Side chain choices for a minibinder against a Penicillium CENP-V/GFA protein

A proline flanked by threonine and glycine sits in a loop of the target, a CENP-V/GFA domain-containing protein from Penicillium. Two helices of a 65-residue minibinder meet around it.

Target sequence: MSSKVIRGSCVCEKIHYELTGPPITNIICHCDNCRKVTGSVFMANSMYTKENFKITTGEDILKTYDDKPPGSNNTVHRHFCSNCSSPVYTTSSGTPGSENMLTVTAGTMDLGNEAWKPSVEVFCIRRRAFLHPFDGTDKHEQMPQGLVSD

Starting binder: NKFEEQPLIFLQEIAKQGLAEKEANGGKPNEEHYSMVMFYFDMMMKSLKDSSLYSQAEELKKAVQ

All structures and binding effects described here are computed, not measured.

That proline is the target's P96. The binder's first helix runs past its loop, the second reaches across to the target's strands and C-terminal tail, and the third touches the tail. Each step is compared with the parent, meaning the best design so far.

Problem: Does the M38Y, M43F variant outperform the parent at binding?

Solution: No, it is predicted to underperform. In the parent, these second-helix methionines rest against the target's G146 and T25, respectively. Rigid rings may fit less easily than flexible chains, but the variant cannot be placed reliably enough to tell.

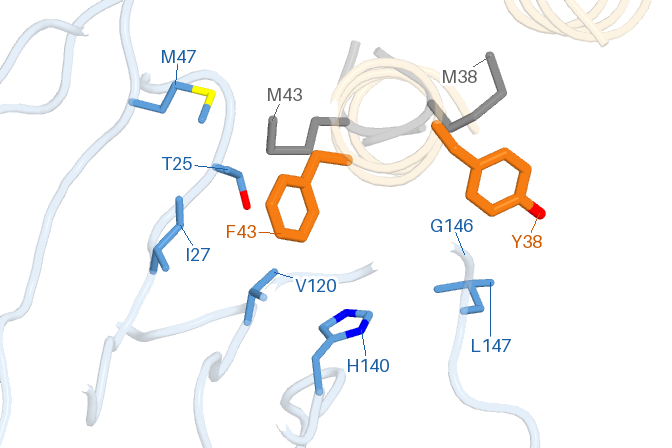
M43F and M38Y near target T25, I27 and G146, with old side chains gray, new ones orange and target residues blue. Each close-up shows one of several predicted models, with close polar atoms joined by dashes; the text goes by what most predictions agree on, which may be fewer bonds.

Problem: Before M38W with Y40H goes on the order sheet, does it hurt binding?

Solution: Yes, predicted binding suffers. Tryptophan adds bulk beside the target's G146, while histidine puts a smaller, more polar ring where tyrosine meets target G97, S98 and M101. The new arrangement is uncertain, and either change could be responsible.

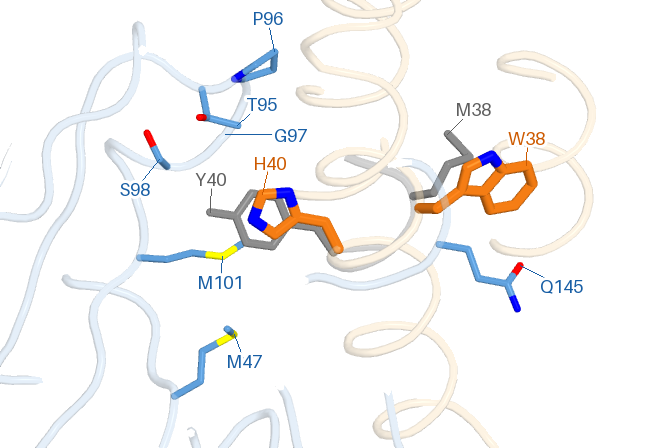
Y40H and M38W near target G97, S98, M101 and Q145.

Problem: Would F10S with H33V make a stronger or a weaker candidate?

Solution: Weaker, the prediction suggests. The parent's F10, on the first helix, covers target G97, N100 and M101, and its H33, on the second, hydrogen bonds to the backbone of target G94. No dependable complex emerges, but serine offers little surface and valine's side chain cannot make that bond.

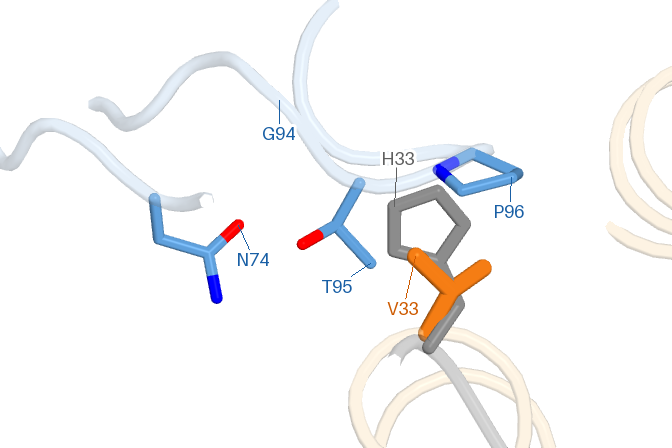
H33V beside target G94, T95 and P96.

Problem: Does Q65E bind better than the parent?

Solution: No, they are predicted to perform alike, so the parent stays. At the binder's tip, glutamate keeps glutamine's hydrogen bond to target S149, adds one to its backbone and touches target V148. Extra contacts between chain ends may be worth little.

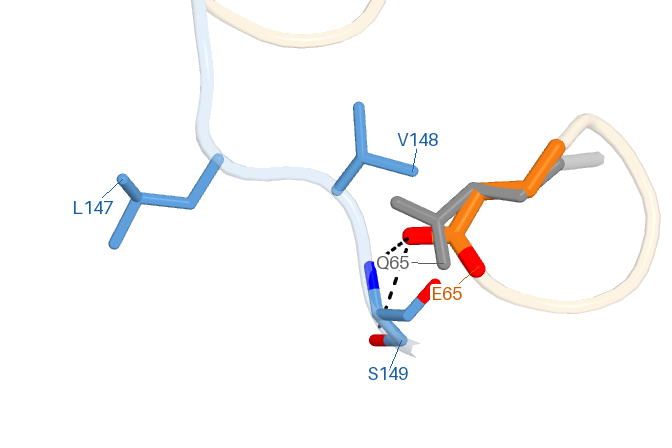
Q65E beside target L147, V148 and S149.

Problem: Does Q6S with F39I hurt binding?

Solution: Yes, computed binding declines. The parent's Q6, on the first helix, hydrogen bonds to target E51, and its F39, on the second, lies against target V120 and P144. The shorter replacements may not reach these partners, though their positions are unresolved.

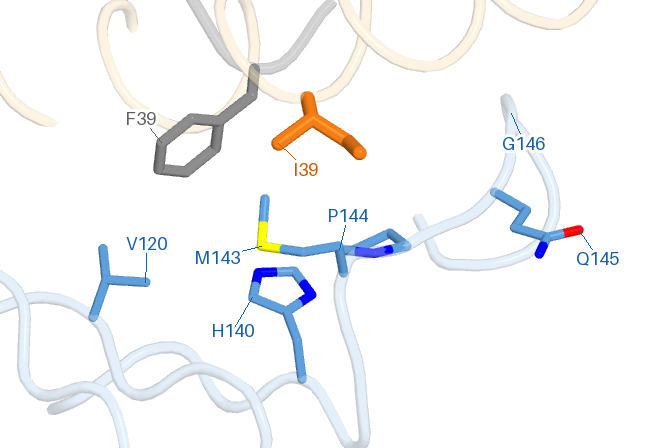
F39I near target V120, M143 and P144.

Problem: Is the S35F, Y40F variant a stronger or a weaker prospect?

Solution: Weaker, by prediction. A large ring replaces the small serine beside target Q145, and binder position 40 loses its hydroxyl. Without a trustworthy model of the complex, crowding and lost polarity are both possible explanations.

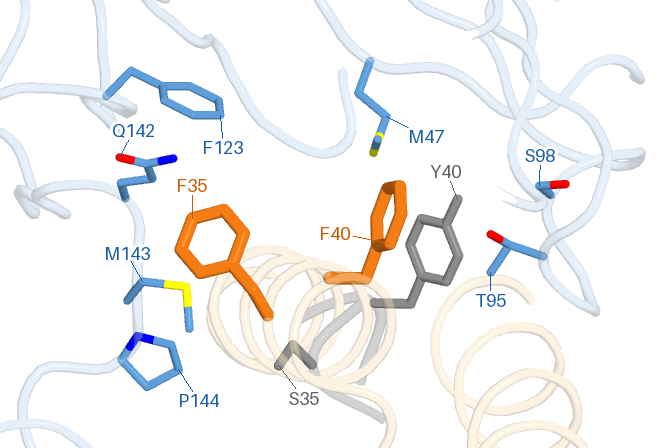
Y40F and S35F near target T95, S98 and P144.

Problem: Does S35E outperform the parent?

Solution: No, their predicted binding is about equal, and the substitution is set aside. Glutamate touches target P144 where serine touches Q145. The binder shifts, gaining contacts from its F3 to target T20, G21 and P22 but losing others, including the bond from its Q6 to target E51. These changes may cancel.

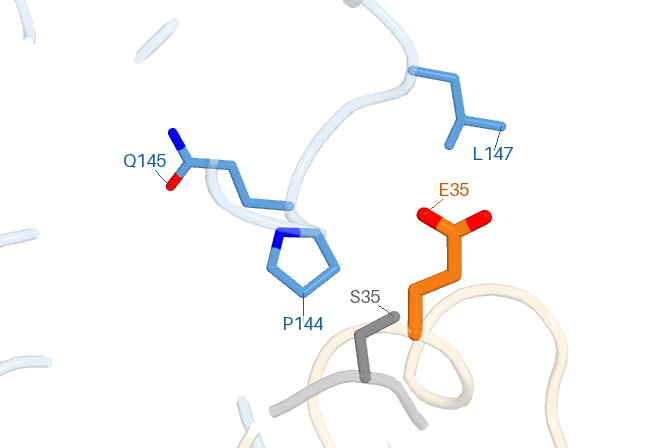
S35E beside target P144, Q145 and L147.

Problem: Before Y40V is ordered, should we expect it to hurt binding?

Solution: Yes, predicted binding suffers, and the binder finds no convincing placement. This substitution stands alone, so the loss traces to binder position 40. Valine is probably too short to replace tyrosine against target G97, S98 and M101.

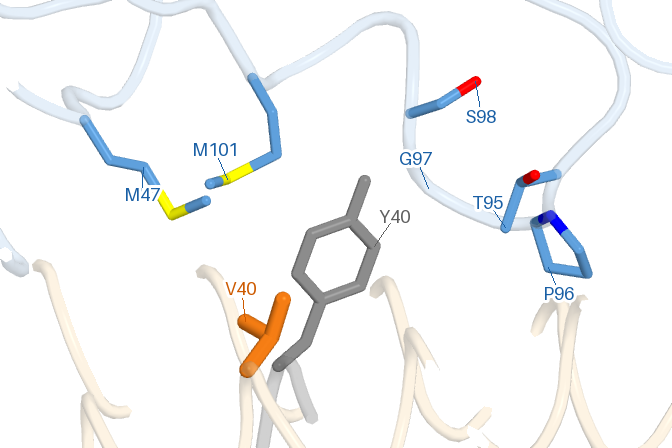
Y40V facing target G97, S98 and M101.

Problem: Would Y40I with K61V be stronger or weaker?

Solution: Much weaker, according to the prediction. The tyrosine ring goes again, along with the third-helix lysine that hydrogen bonds to the backbone of target L147. The resulting structure is too uncertain to divide the blame.

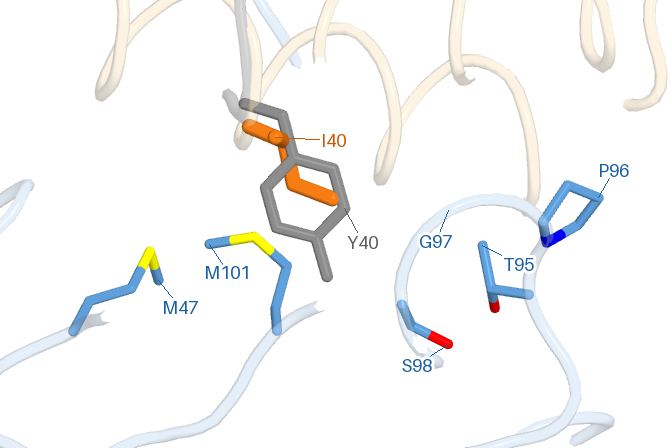
Y40I facing target T95, S98 and M101.

Problem: Does I14T outperform the parent at binding?

Solution: Yes, it is predicted to do so, and it becomes the parent. On the first helix, isoleucine touches target G97, whereas threonine touches both P96 and G97. A smaller, more polar side chain may suit this loop's exposed backbone. Elsewhere, binder E32 gains a hydrogen bond to target N74 and binder F39 reaches target M47, while binder Q65 loses its bond to target S149.

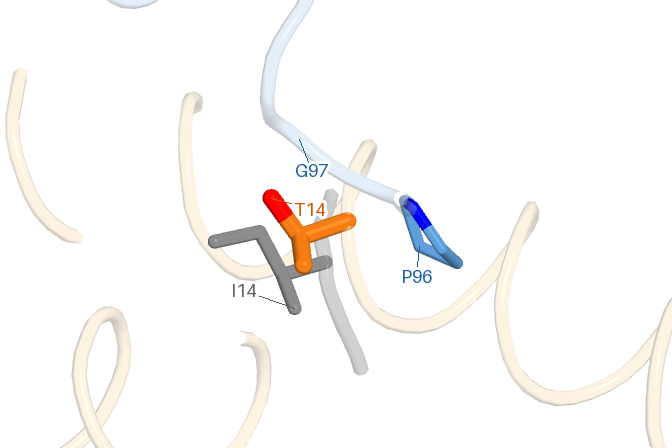
I14T beside target P96 and G97.

Problem: Does F39M cost any binding?

Solution: Yes, predicted binding falls sharply. Phenylalanine spans M47 in a target strand and P144 in the tail. Methionine keeps P144 and adds its neighbour M143, but loses M47. The ring seems to bridge these surfaces in a way that a flexible hydrophobic chain does not.

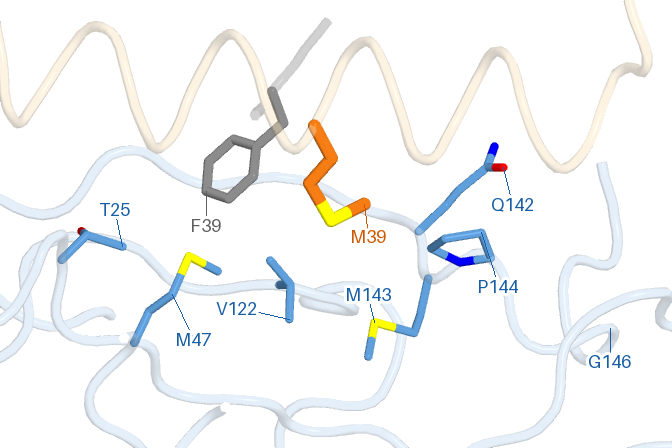
F39M among target M47, M143 and P144.

Problem: Would F39D with Y40L be a stronger or a weaker candidate?

Solution: Far weaker, as computed, with no clear bound arrangement. Both neighbouring rings disappear. Aspartate would bring a charge toward the target's nonpolar M47 and P144, which is probably costly, although leucine may contribute too.

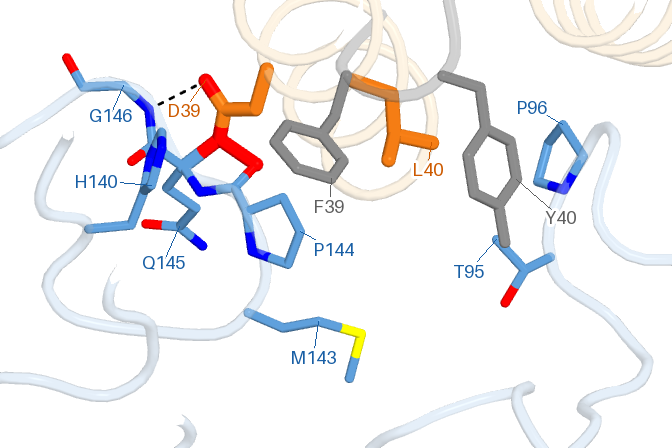
F39D and Y40L near target T95, P96, M143 and P144.

Problem: Does Q6N with M44W beat the parent?

Solution: No, it is predicted to underperform badly. The shorter asparagine loses the hydrogen bond to target E51. On the second helix, tryptophan trades methionine's contact with target I24 for T49, N100, M101 and a bond to the G97 backbone. The binder shifts and its F10 and T14 lose contacts in that same patch, suggesting that the large ring displaces them.

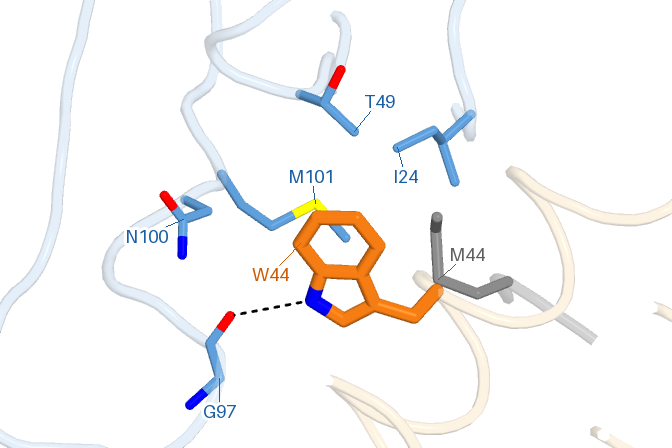
M44W among target I24, T49, N100 and M101.

Problem: Before Q17R with M43V joins an order, does it hurt binding?

Solution: No, it is predicted to help, and both substitutions are carried forward. On the first helix, arginine keeps glutamine's contact with target P96, swaps a backbone bond from G97 to G94 and forms a salt bridge with target E99. Valine retains methionine's contacts with target I24 and T25. The charge pairing is a plausible cause, but neither change is tested alone.

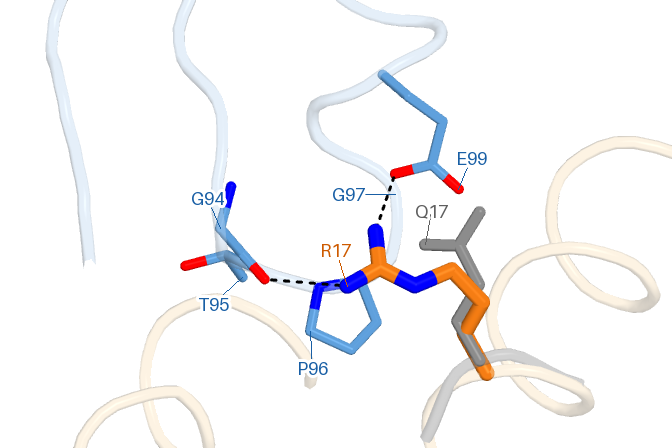
Q17R beside target G94, P96 and E99.

Problem: Would P7L with S47Q be stronger or weaker?

Solution: Stronger, the prediction suggests, and this becomes the parent. Neither old residue holds a lasting contact with the target. Now both reach target I24, leucine from the first helix and glutamine from the second, with glutamine also hydrogen bonding to its backbone. Replacing proline may steady the first helix as well.

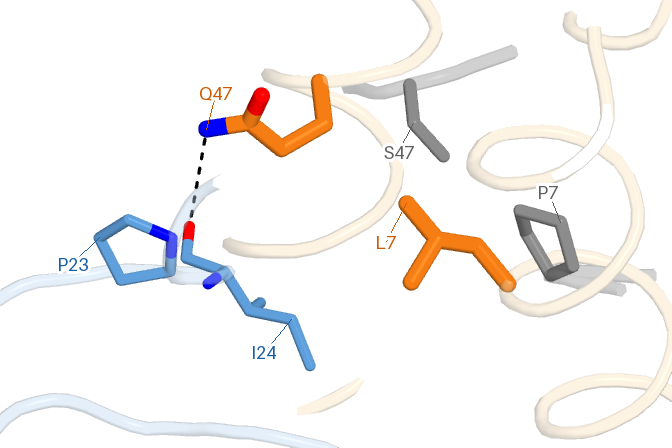
S47Q and P7L beside target P23 and I24.

Problem: Does F10D with R17D outperform the parent?

Solution: No, its predicted binding is far poorer. Binder D10 gives up the ring's contacts with target G97, N100 and M101, touching T49 and lying near the negative E51. Binder D17 touches target P96 but loses the salt bridge to E99. Both acids appear poorly matched to their acidic surroundings.

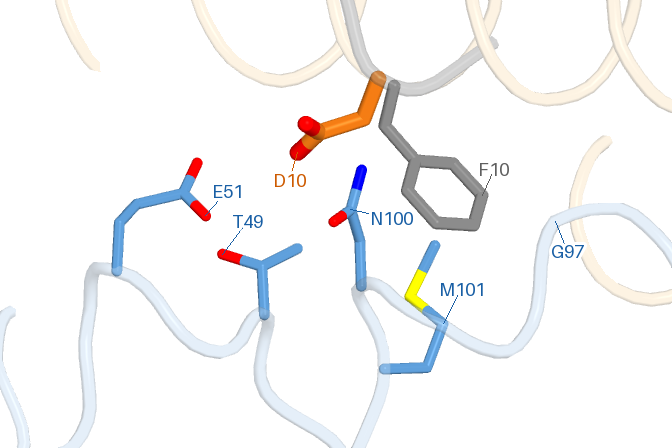
F10D near target T49, E51 and N100.

Problem: Does F10I with Y34K hurt binding?

Solution: No, predicted binding improves, and both are kept. Isoleucine retains target N100 and exchanges G97 and M101 for T49. Binder Y40 gains target T95 and M101, and binder V37 gains target P96, perhaps because the smaller residue leaves room. Binder position 34 makes no consistent target contact before or after, so contacts cannot explain any part the lysine plays.

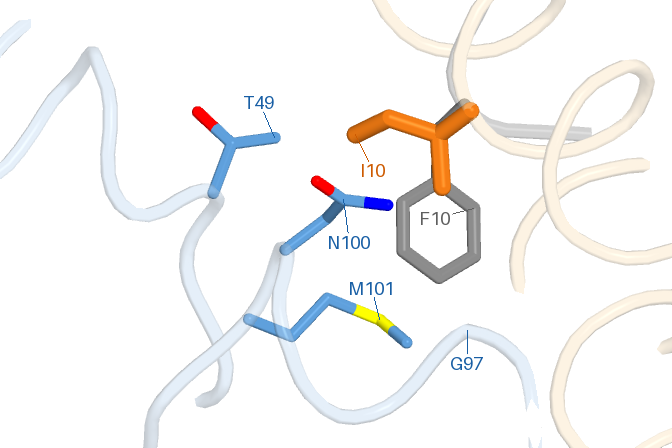
F10I near target T49, N100 and M101.

The best design overall carries P7L, F10I, I14T, Q17R, Y34K, M43V and S47Q. It is predicted to bind far better than the start, and its interface is modelled with confidence.

Final binder: NKFEEQLLIILQETAKRGLAEKEANGGKPNEEHKSMVMFYFDVMMKQLKDSSLYSQAEELKKAVQ

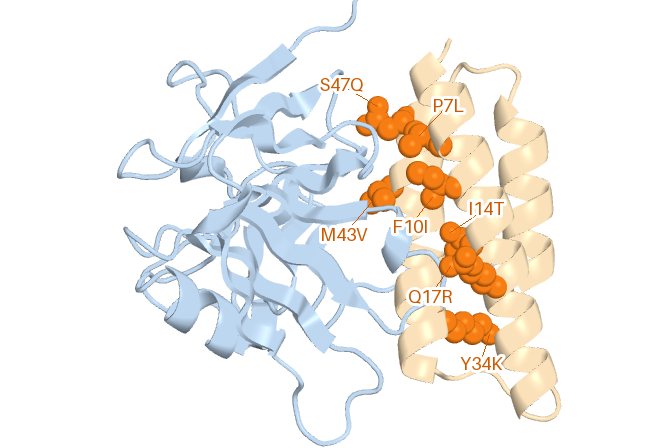
The final complex, with the target pale blue, the binder pale orange and side chains that differ from the start as orange spheres.

So what does this target want? The predictions favor an aromatic pair on the binder's second helix: F39 between the target's strands and P144, and Y40 against target T95, S98 and M101. Along the target's P96 loop, they favor a small threonine at binder position 14. The best design also keeps polar links from its Q6, E32, D42 and K46 to target E51, N73, L147 and D138, respectively, though their individual worth is untested.

With less certainty, since these substitutions come in pairs, the predictions favor arginine at binder position 17 opposite target E99, compact hydrophobic residues at 10 and 43, and leucine at 7 with glutamine at 47 around target I24. They argue against removing the ring at binder position 39 or 40 and, again from paired changes, against acids at 10 and 17 or bulky aromatics at 38, 43 and 44.